Mutations at the interface between a nanobody and a Venturia AA1-like protein

The starting design is a 116-residue nanobody that lies across several strands and adjoining loops of its target, an AA1-like domain-containing protein from Venturia. All structures here are computed, and every outcome rests on a prediction about the interface, not on a measured affinity. Residues are numbered sequentially along each chain, not by an antibody scheme.

Target sequence: MVSFTTLFATVAATASIVAASPFTRPDPPTTSACGGSNDEVLKITDFFSRKYDGINIATLGFNISATNGGELNFRCAPYDPAIDATAAQFEDKRVYFCAKDSSFSFSFENAANQLYLWQTIVTDTNILVGNGTIPNYCHAGGSSQTDMVCQQVADVNITMVQSA

Starting nanobody: EVQLVESGGGLVQAGGSLRLSCAASGSISSNVLMGWYRQAPGKQRVVVASIISPTRTYYSNSVKGRFTISRDNAKNTVYLQMNSLKPEDTAVYYCWLFGVRLELYWGQGTQVTVSS

In silico complex, binder last:
Amino acid sequence: MVSFTTLFATVAATASIVAASPFTRPDPPTTSACGGSNDEVLKITDFFSRKYDGINIATLGFNISATNGGELNFRCAPYDPAIDATAAQFEDKRVYFCAKDSSFSFSFENAANQLYLWQTIVTDTNILVGNGTIPNYCHAGGSSQTDMVCQQVADVNITMVQSA
Amino acid sequence: EVQLVESGGGLVQAGGSLRLSCAASGSISSNVLMGWYRQAPGKQRVVVASIISPTRTYYSNSVKGRFTISRDNAKNTVYLQMNSLKPEDTAVYYCWLFGVRLELYWGQGTQVTVSS
């Protein structure tokens, strides 16, 4: 369609390993809704970010859940393998695993409130990708005059498509 | 913004080995997904292997156990060690990586030919 034109003709997706962590769900179902399509729609809820300086995100998290009858439902936060924990400081324009051993990775662009997702599936050689804007409202966080908390105000559906 | 340069392809007899390298230039996040795909004559390209971290690697079933992907973050370079090569492995091999906004970059490709 239009998303496959030259300007946006970058791509399609692939697969990932099911994580062993209790915070990670199994790979999403491969069942197609329309004649063999592997498209998957994910729901993003409960996005939260905190900006102690009112500008740069320090911490964030959100939920990913399936919408096509799957059982996927988990909390995503910026996992840092160097410390085997959620990163102490979020870096804009950096890719994070959602959790230890997660099949999901993400980046978040603070200026545009844009979430970018990768999903890798063990049995599929393609990577699924998707993106969406997270509408949120920011208010005083209370720990200082610059402290700000931003919370999601509407559910977001992200269609995941194969990158290759 | 990002350029990828593959090297290491060539002609090799069945059972032989090759090591492909892909050097990336430009600004690259340390956690981006990188990998290799291949395209044989008259066929669709397929992902061969991908890597996010030294312990998070993925392989297609056709190469599992024979190919090893690795990454040197200091050099922004990804490698594909190909052992026990078969004529079915003959293809153009392309390095790829994702930018942080889902931009997909690929190189020009390197030919691997495995003779029987």

In the nanobody's CDR3, W96, F98 and L102 cover a largely hydrophobic patch of the target that includes Y116, W118, I127 and V129, while V100 meets target K93 and V95 and R101 forms a salt bridge with target E109. CDR1 hydrogen-bonds to the backbone of target V95, CDR2 rests on target F97, and framework V47 touches target T125. All mutations are in the nanobody, and each round starts from the running best.

Round 1 introduces S30A/F98Y, and predicted binding is stronger. In CDR1, position 30 only grazes the target before and after. In CDR3, tyrosine keeps the phenylalanine's contacts with target W118 and S163, trades I127 and V129 for A164, and hydrogen-bonds to the A164 backbone. The pose shifts, bringing nanobody N31 against target F97, L33 against W118 and R101 into closer packing with E109. The added hydroxyl plausibly helps, although neither mutation is tested alone. Both are carried forward.

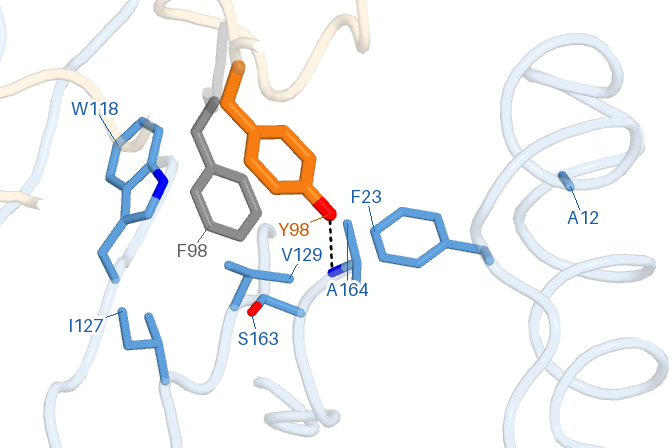
F98Y near target W118, I127, V129, S163 and A164, with the old side chain in gray, the new one in orange and target residues in blue. Here and below, any dashes link polar atoms that lie close in one sampled model; the discussion ignores those that don't recur across predictions.

With L33R/L104F in round 2, computed binding goes down sharply, and no reliable pose emerges. L33 in CDR1 had packed against target W118 and I127, and L104 in CDR3 against target A164. Burying a charge on that hydrophobic surface is probably costly, but the larger ring at 104 may also contribute.

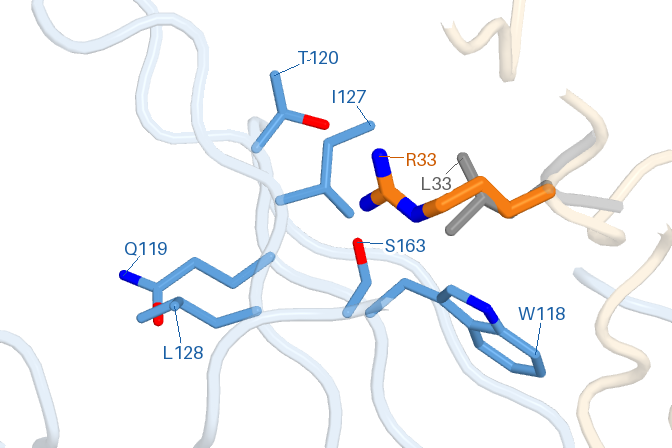
L33R, laid onto the earlier pose, near target W118, T120 and I127.

Round 3 makes V100L, and the modelled interface deteriorates severely. This CDR3 valine sits against target K93, R94 and V95, with its backbone hydrogen-bonded to target S107. The leucine variant cannot be placed with confidence. Since both side chains are hydrophobic, the likely issue is shape: leucine reaches farther and branches farther from the backbone.

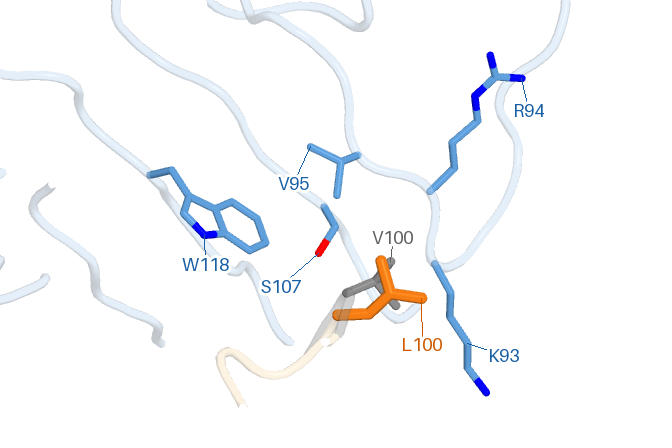
V100L beside target K93, R94, V95 and S107.

In round 4, N31S/R101H makes predicted binding much weaker and leaves the pose uncertain. N31 in CDR1 had hydrogen-bonded to the target V95 backbone and packed against V95 and F97. R101 had lain on target Y116 and paired with E109, despite the like charge of target K93 nearby. Both replacements are shorter, and histidine is mostly neutral, so either could be responsible.

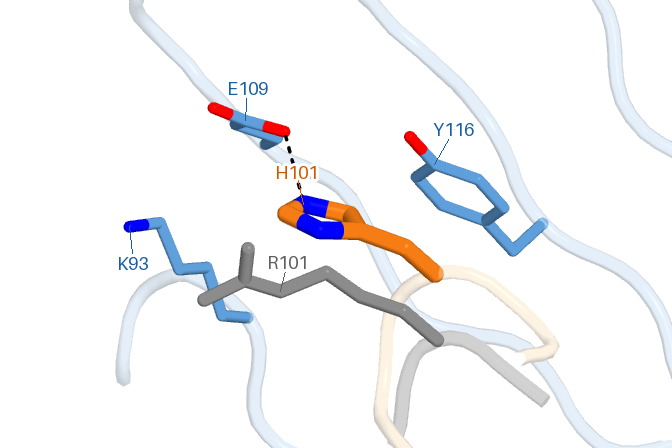
R101H among target K93, E109 and Y116.

Y98K, in round 5, is predicted to destabilize the complex greatly. No dependable pose remains to replace the tyrosine's contacts with target W118, S163 and A164. A flexible, charged lysine is presumably a poor substitute for a flat ring beside tryptophan.

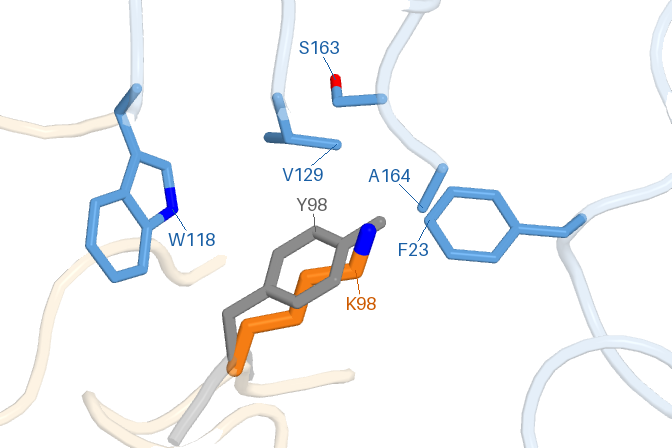
Y98K, superimposed on the earlier pose, near target W118, V129, S163 and A164.

Round 6 combines A30R/R101L, and predicted binding is heavily reduced, with no convincing placement. A30 had only brushed target V95, whereas R101 had engaged target E109 and Y116. Leucine cannot form the salt bridge, and an arginine at 30 might be repelled by target K93 and R94. The two effects cannot be separated.

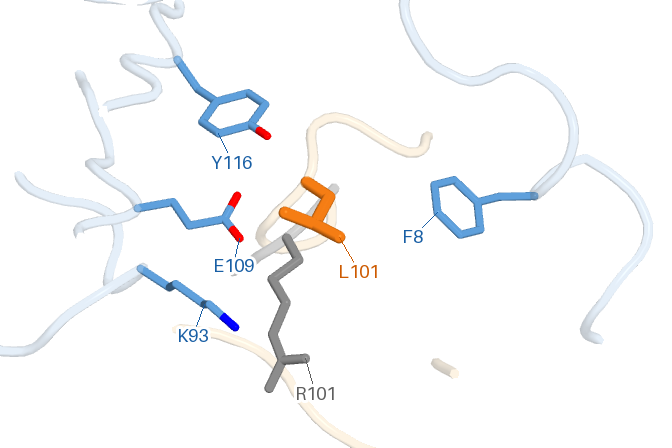
R101L near target K93, E109 and Y116.

Round 7 brings S53T/Y58F to CDR2, and the modelled interface improves. Threonine packs against target F97, which serine had scarcely reached, perhaps because of its extra methyl group. The ring at 58, now without its hydroxyl, moves from target T125 to T120, and nanobody L102 loses a contact with target N131. The gain belongs to the pair, which enters the running best.

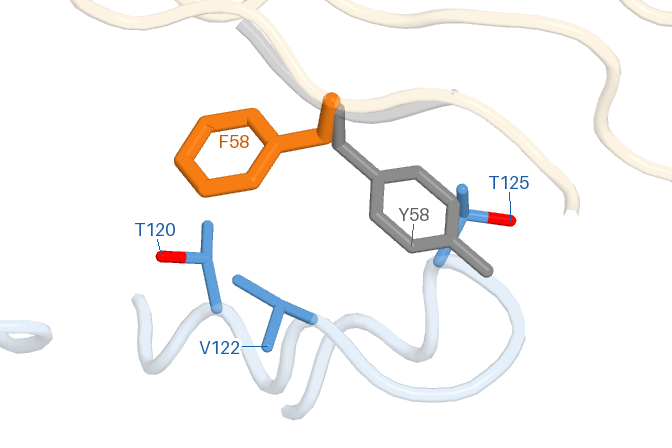
Y58F near target T120, V122 and T125, with the old nanobody laid onto the new pose.

Round 8 applies V100L to this updated design, and computed binding again falls steeply. This time a pose is available. Leucine retains the contact with target K93 and the backbone hydrogen bond to S107 but loses V95, while nanobody S29 loses its hydrogen bond to the K93 backbone. The longer side chain appears to disturb how both CDR3 and CDR1 meet this target loop.

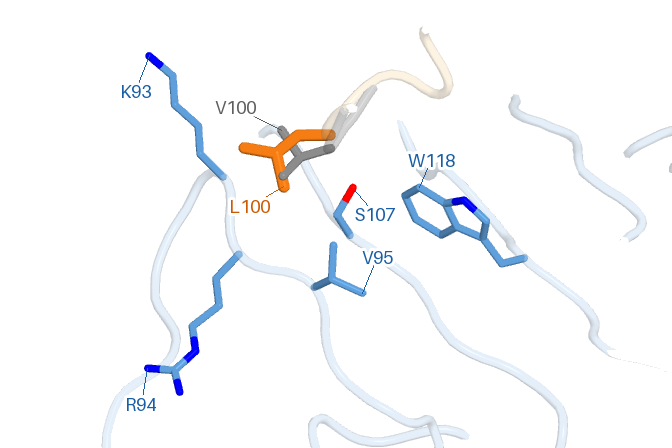
V100L with target K93, R94, V95 and S107.

R101P in round 9 gives far weaker predicted binding and no trustworthy pose. Proline can reproduce neither the arginine's salt bridge to target E109 nor its reach across Y116. It also constrains the backbone, so the result may reflect CDR3 shape as well as lost charge.

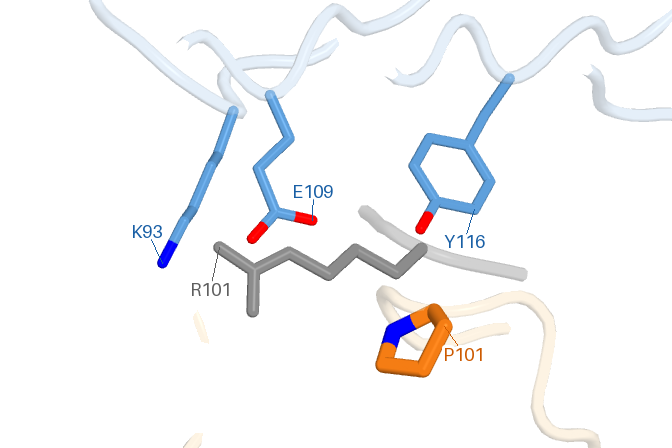
R101P near target K93, E109 and Y116.

In round 10, Y98L makes the modelled interface deteriorate drastically, leaving the nanobody's position unresolved. In the running best, Y98 packs against target W118, V129 and S163 and hydrogen-bonds to S163. Leucine has neither ring nor hydroxyl, which suggests that hydrophobicity alone is insufficient here.

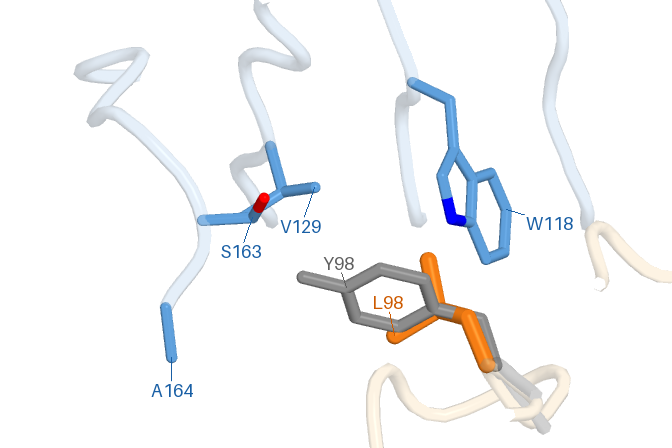
Y98L, overlaid on the earlier pose, beside target W118, V129, S163 and A164.

Round 11 tests A30K/R56N, and predicted binding is reduced. Alanine had lightly touched target R94 and V95, but lysine finds no stable partner. In CDR2, asparagine keeps the contact with target F97 and adds P81, yet lacks the arginine's hydrogen bond to the target S102 backbone. The nanobody adopts a different pose, so the loss cannot be assigned to that bond alone.

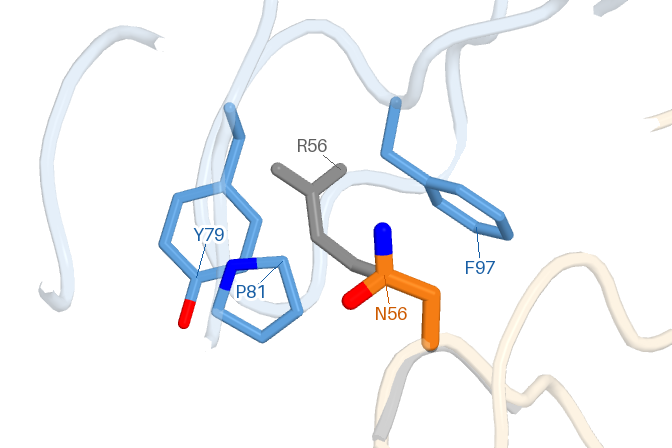
R56N near target Y79, P81 and F97, with the old nanobody laid onto the new pose.

A30D/Y98I, in round 12, is predicted to destabilize the complex severely, and no credible pose results. Aspartate puts a charge where alanine had been marginal to the interface, and isoleucine removes the ring that lay against target W118, V129 and S163. The earlier lysine and leucine results make position 98 the likelier cause, without clearing the aspartate.

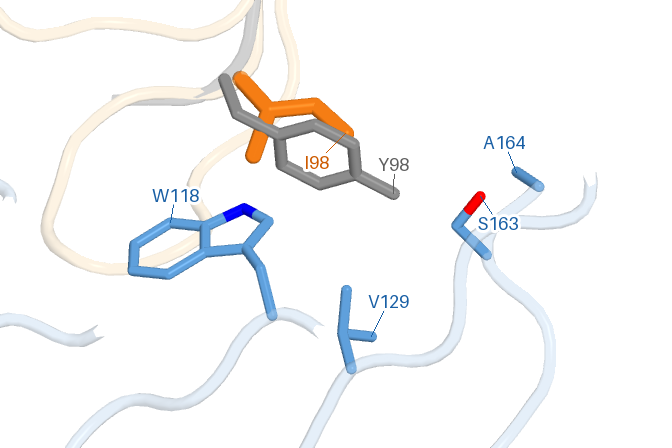
Y98I, placed on the earlier pose, near target W118, V129, S163 and A164.

With I52T/L102F in round 13, computed binding drops a long way and the pose becomes unreliable. I52 in CDR2 had rested on target F97, and L102 in CDR3 had fitted among target Y116, W118, V129 and G130. Threonine offers less nonpolar surface and phenylalanine may crowd its site, so either or both could explain the result.

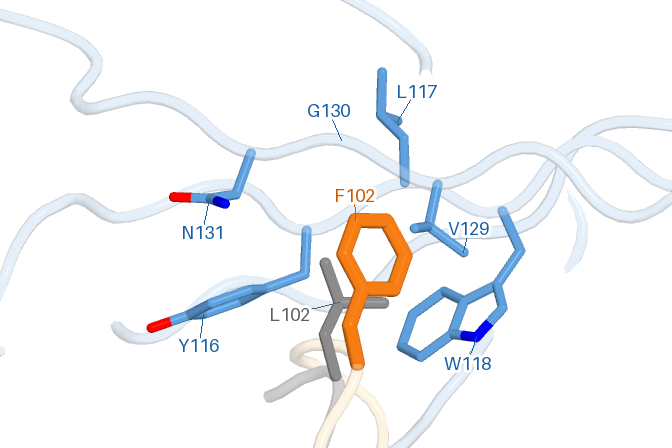
L102F, laid onto the earlier pose, among target Y116, W118, V129 and G130.

Round 14 makes F58A, and predicted binding is improved. Phenylalanine had packed against target T120, whereas alanine touches T125. The pose shifts, and nanobody L33 gains a contact with T120. The ring is evidently dispensable in the model, and removing it may let the nanobody settle more favorably. This mutation is kept.

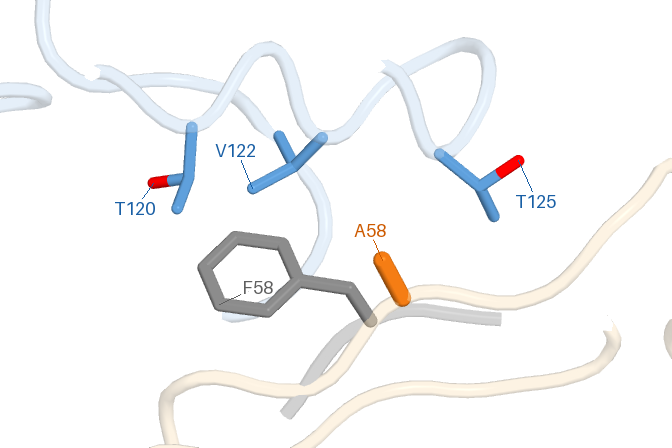
F58A beside target T120, V122 and T125.

Y98M in round 15 leaves predicted binding much weaker. Methionine still reaches target W118 and V129 but loses both the packing and the hydrogen bond with S163. As the pose shifts, nanobody L33 separates from target W118 and T120, and R101 loses its packing against E109. The aromatic ring thus seems to help hold the surrounding interface in register.

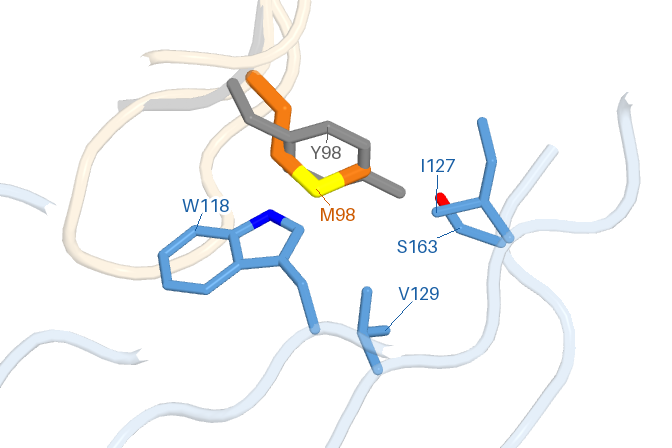
Y98M near target W118, I127, V129 and S163.

Round 16 pairs S50L/V100L, and computed binding goes down. In CDR2, leucine 50 packs against target T125 and I127, where serine had no lasting contact. Leucine 100 keeps target K93 and the backbone bond to S107 but exchanges V95 for R94. The pose shifts, costing Y98 its packing against target S163 and R101 its packing against E109. The decline is milder than with V100L alone, but the background also differs, so any compensation by S50L is uncertain.

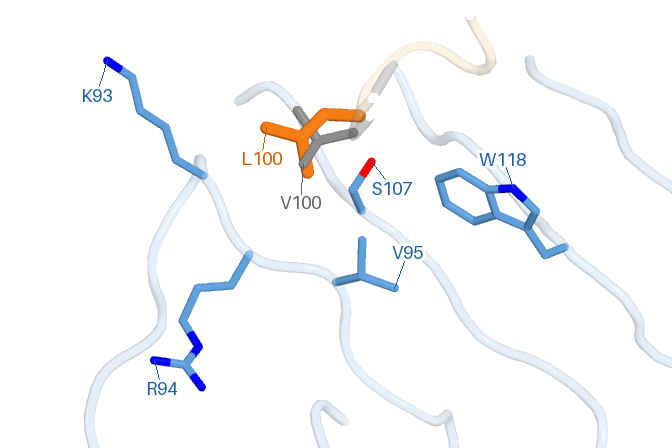
V100L alongside target K93, R94, V95 and S107.

The best design overall is that of round 14, which differs from the start by S30A/S53T/Y58A/F98Y. Its predicted binding is far stronger than the starting design's, and its interface is modelled with confidence.

Final nanobody: EVQLVESGGGLVQAGGSLRLSCAASGSISANVLMGWYRQAPGKQRVVVASIITPTRTAYSNSVKGRFTISRDNAKNTVYLQMNSLKPEDTAVYYCWLYGVRLELYWGQGTQVTVSS

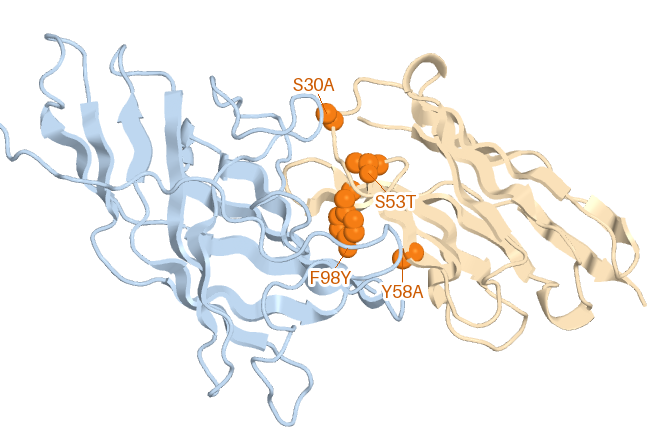
The whole final complex, with the target in pale blue, the nanobody in pale orange and side chains that differ from the start as orange spheres.

For this target, the predictions favor a binder built around CDR3. They favor an aromatic residue at 98, with tyrosine covering target W118 and V129 and hydrogen-bonding to S163; a compact valine at 100 against target K93 and V95; and arginine at 101 to pair with target E109 and lie on Y116. In CDR2, a small residue at 58 beside target T125 does better than phenylalanine. The best model also uses nonpolar L33, W96 and L102 on the target's hydrophobic strands, I52 and T53 on target F97, and hydrogen bonds from S29, N31 and R56 to target loop backbones, although none of these positions is tested singly. The clearest choices to avoid, by these predictions, are lysine or aliphatic replacements at 98, leucine at 100 and proline at 101. Charged residues at 30 and 33 are also suspect, but the evidence against them comes only from paired mutations.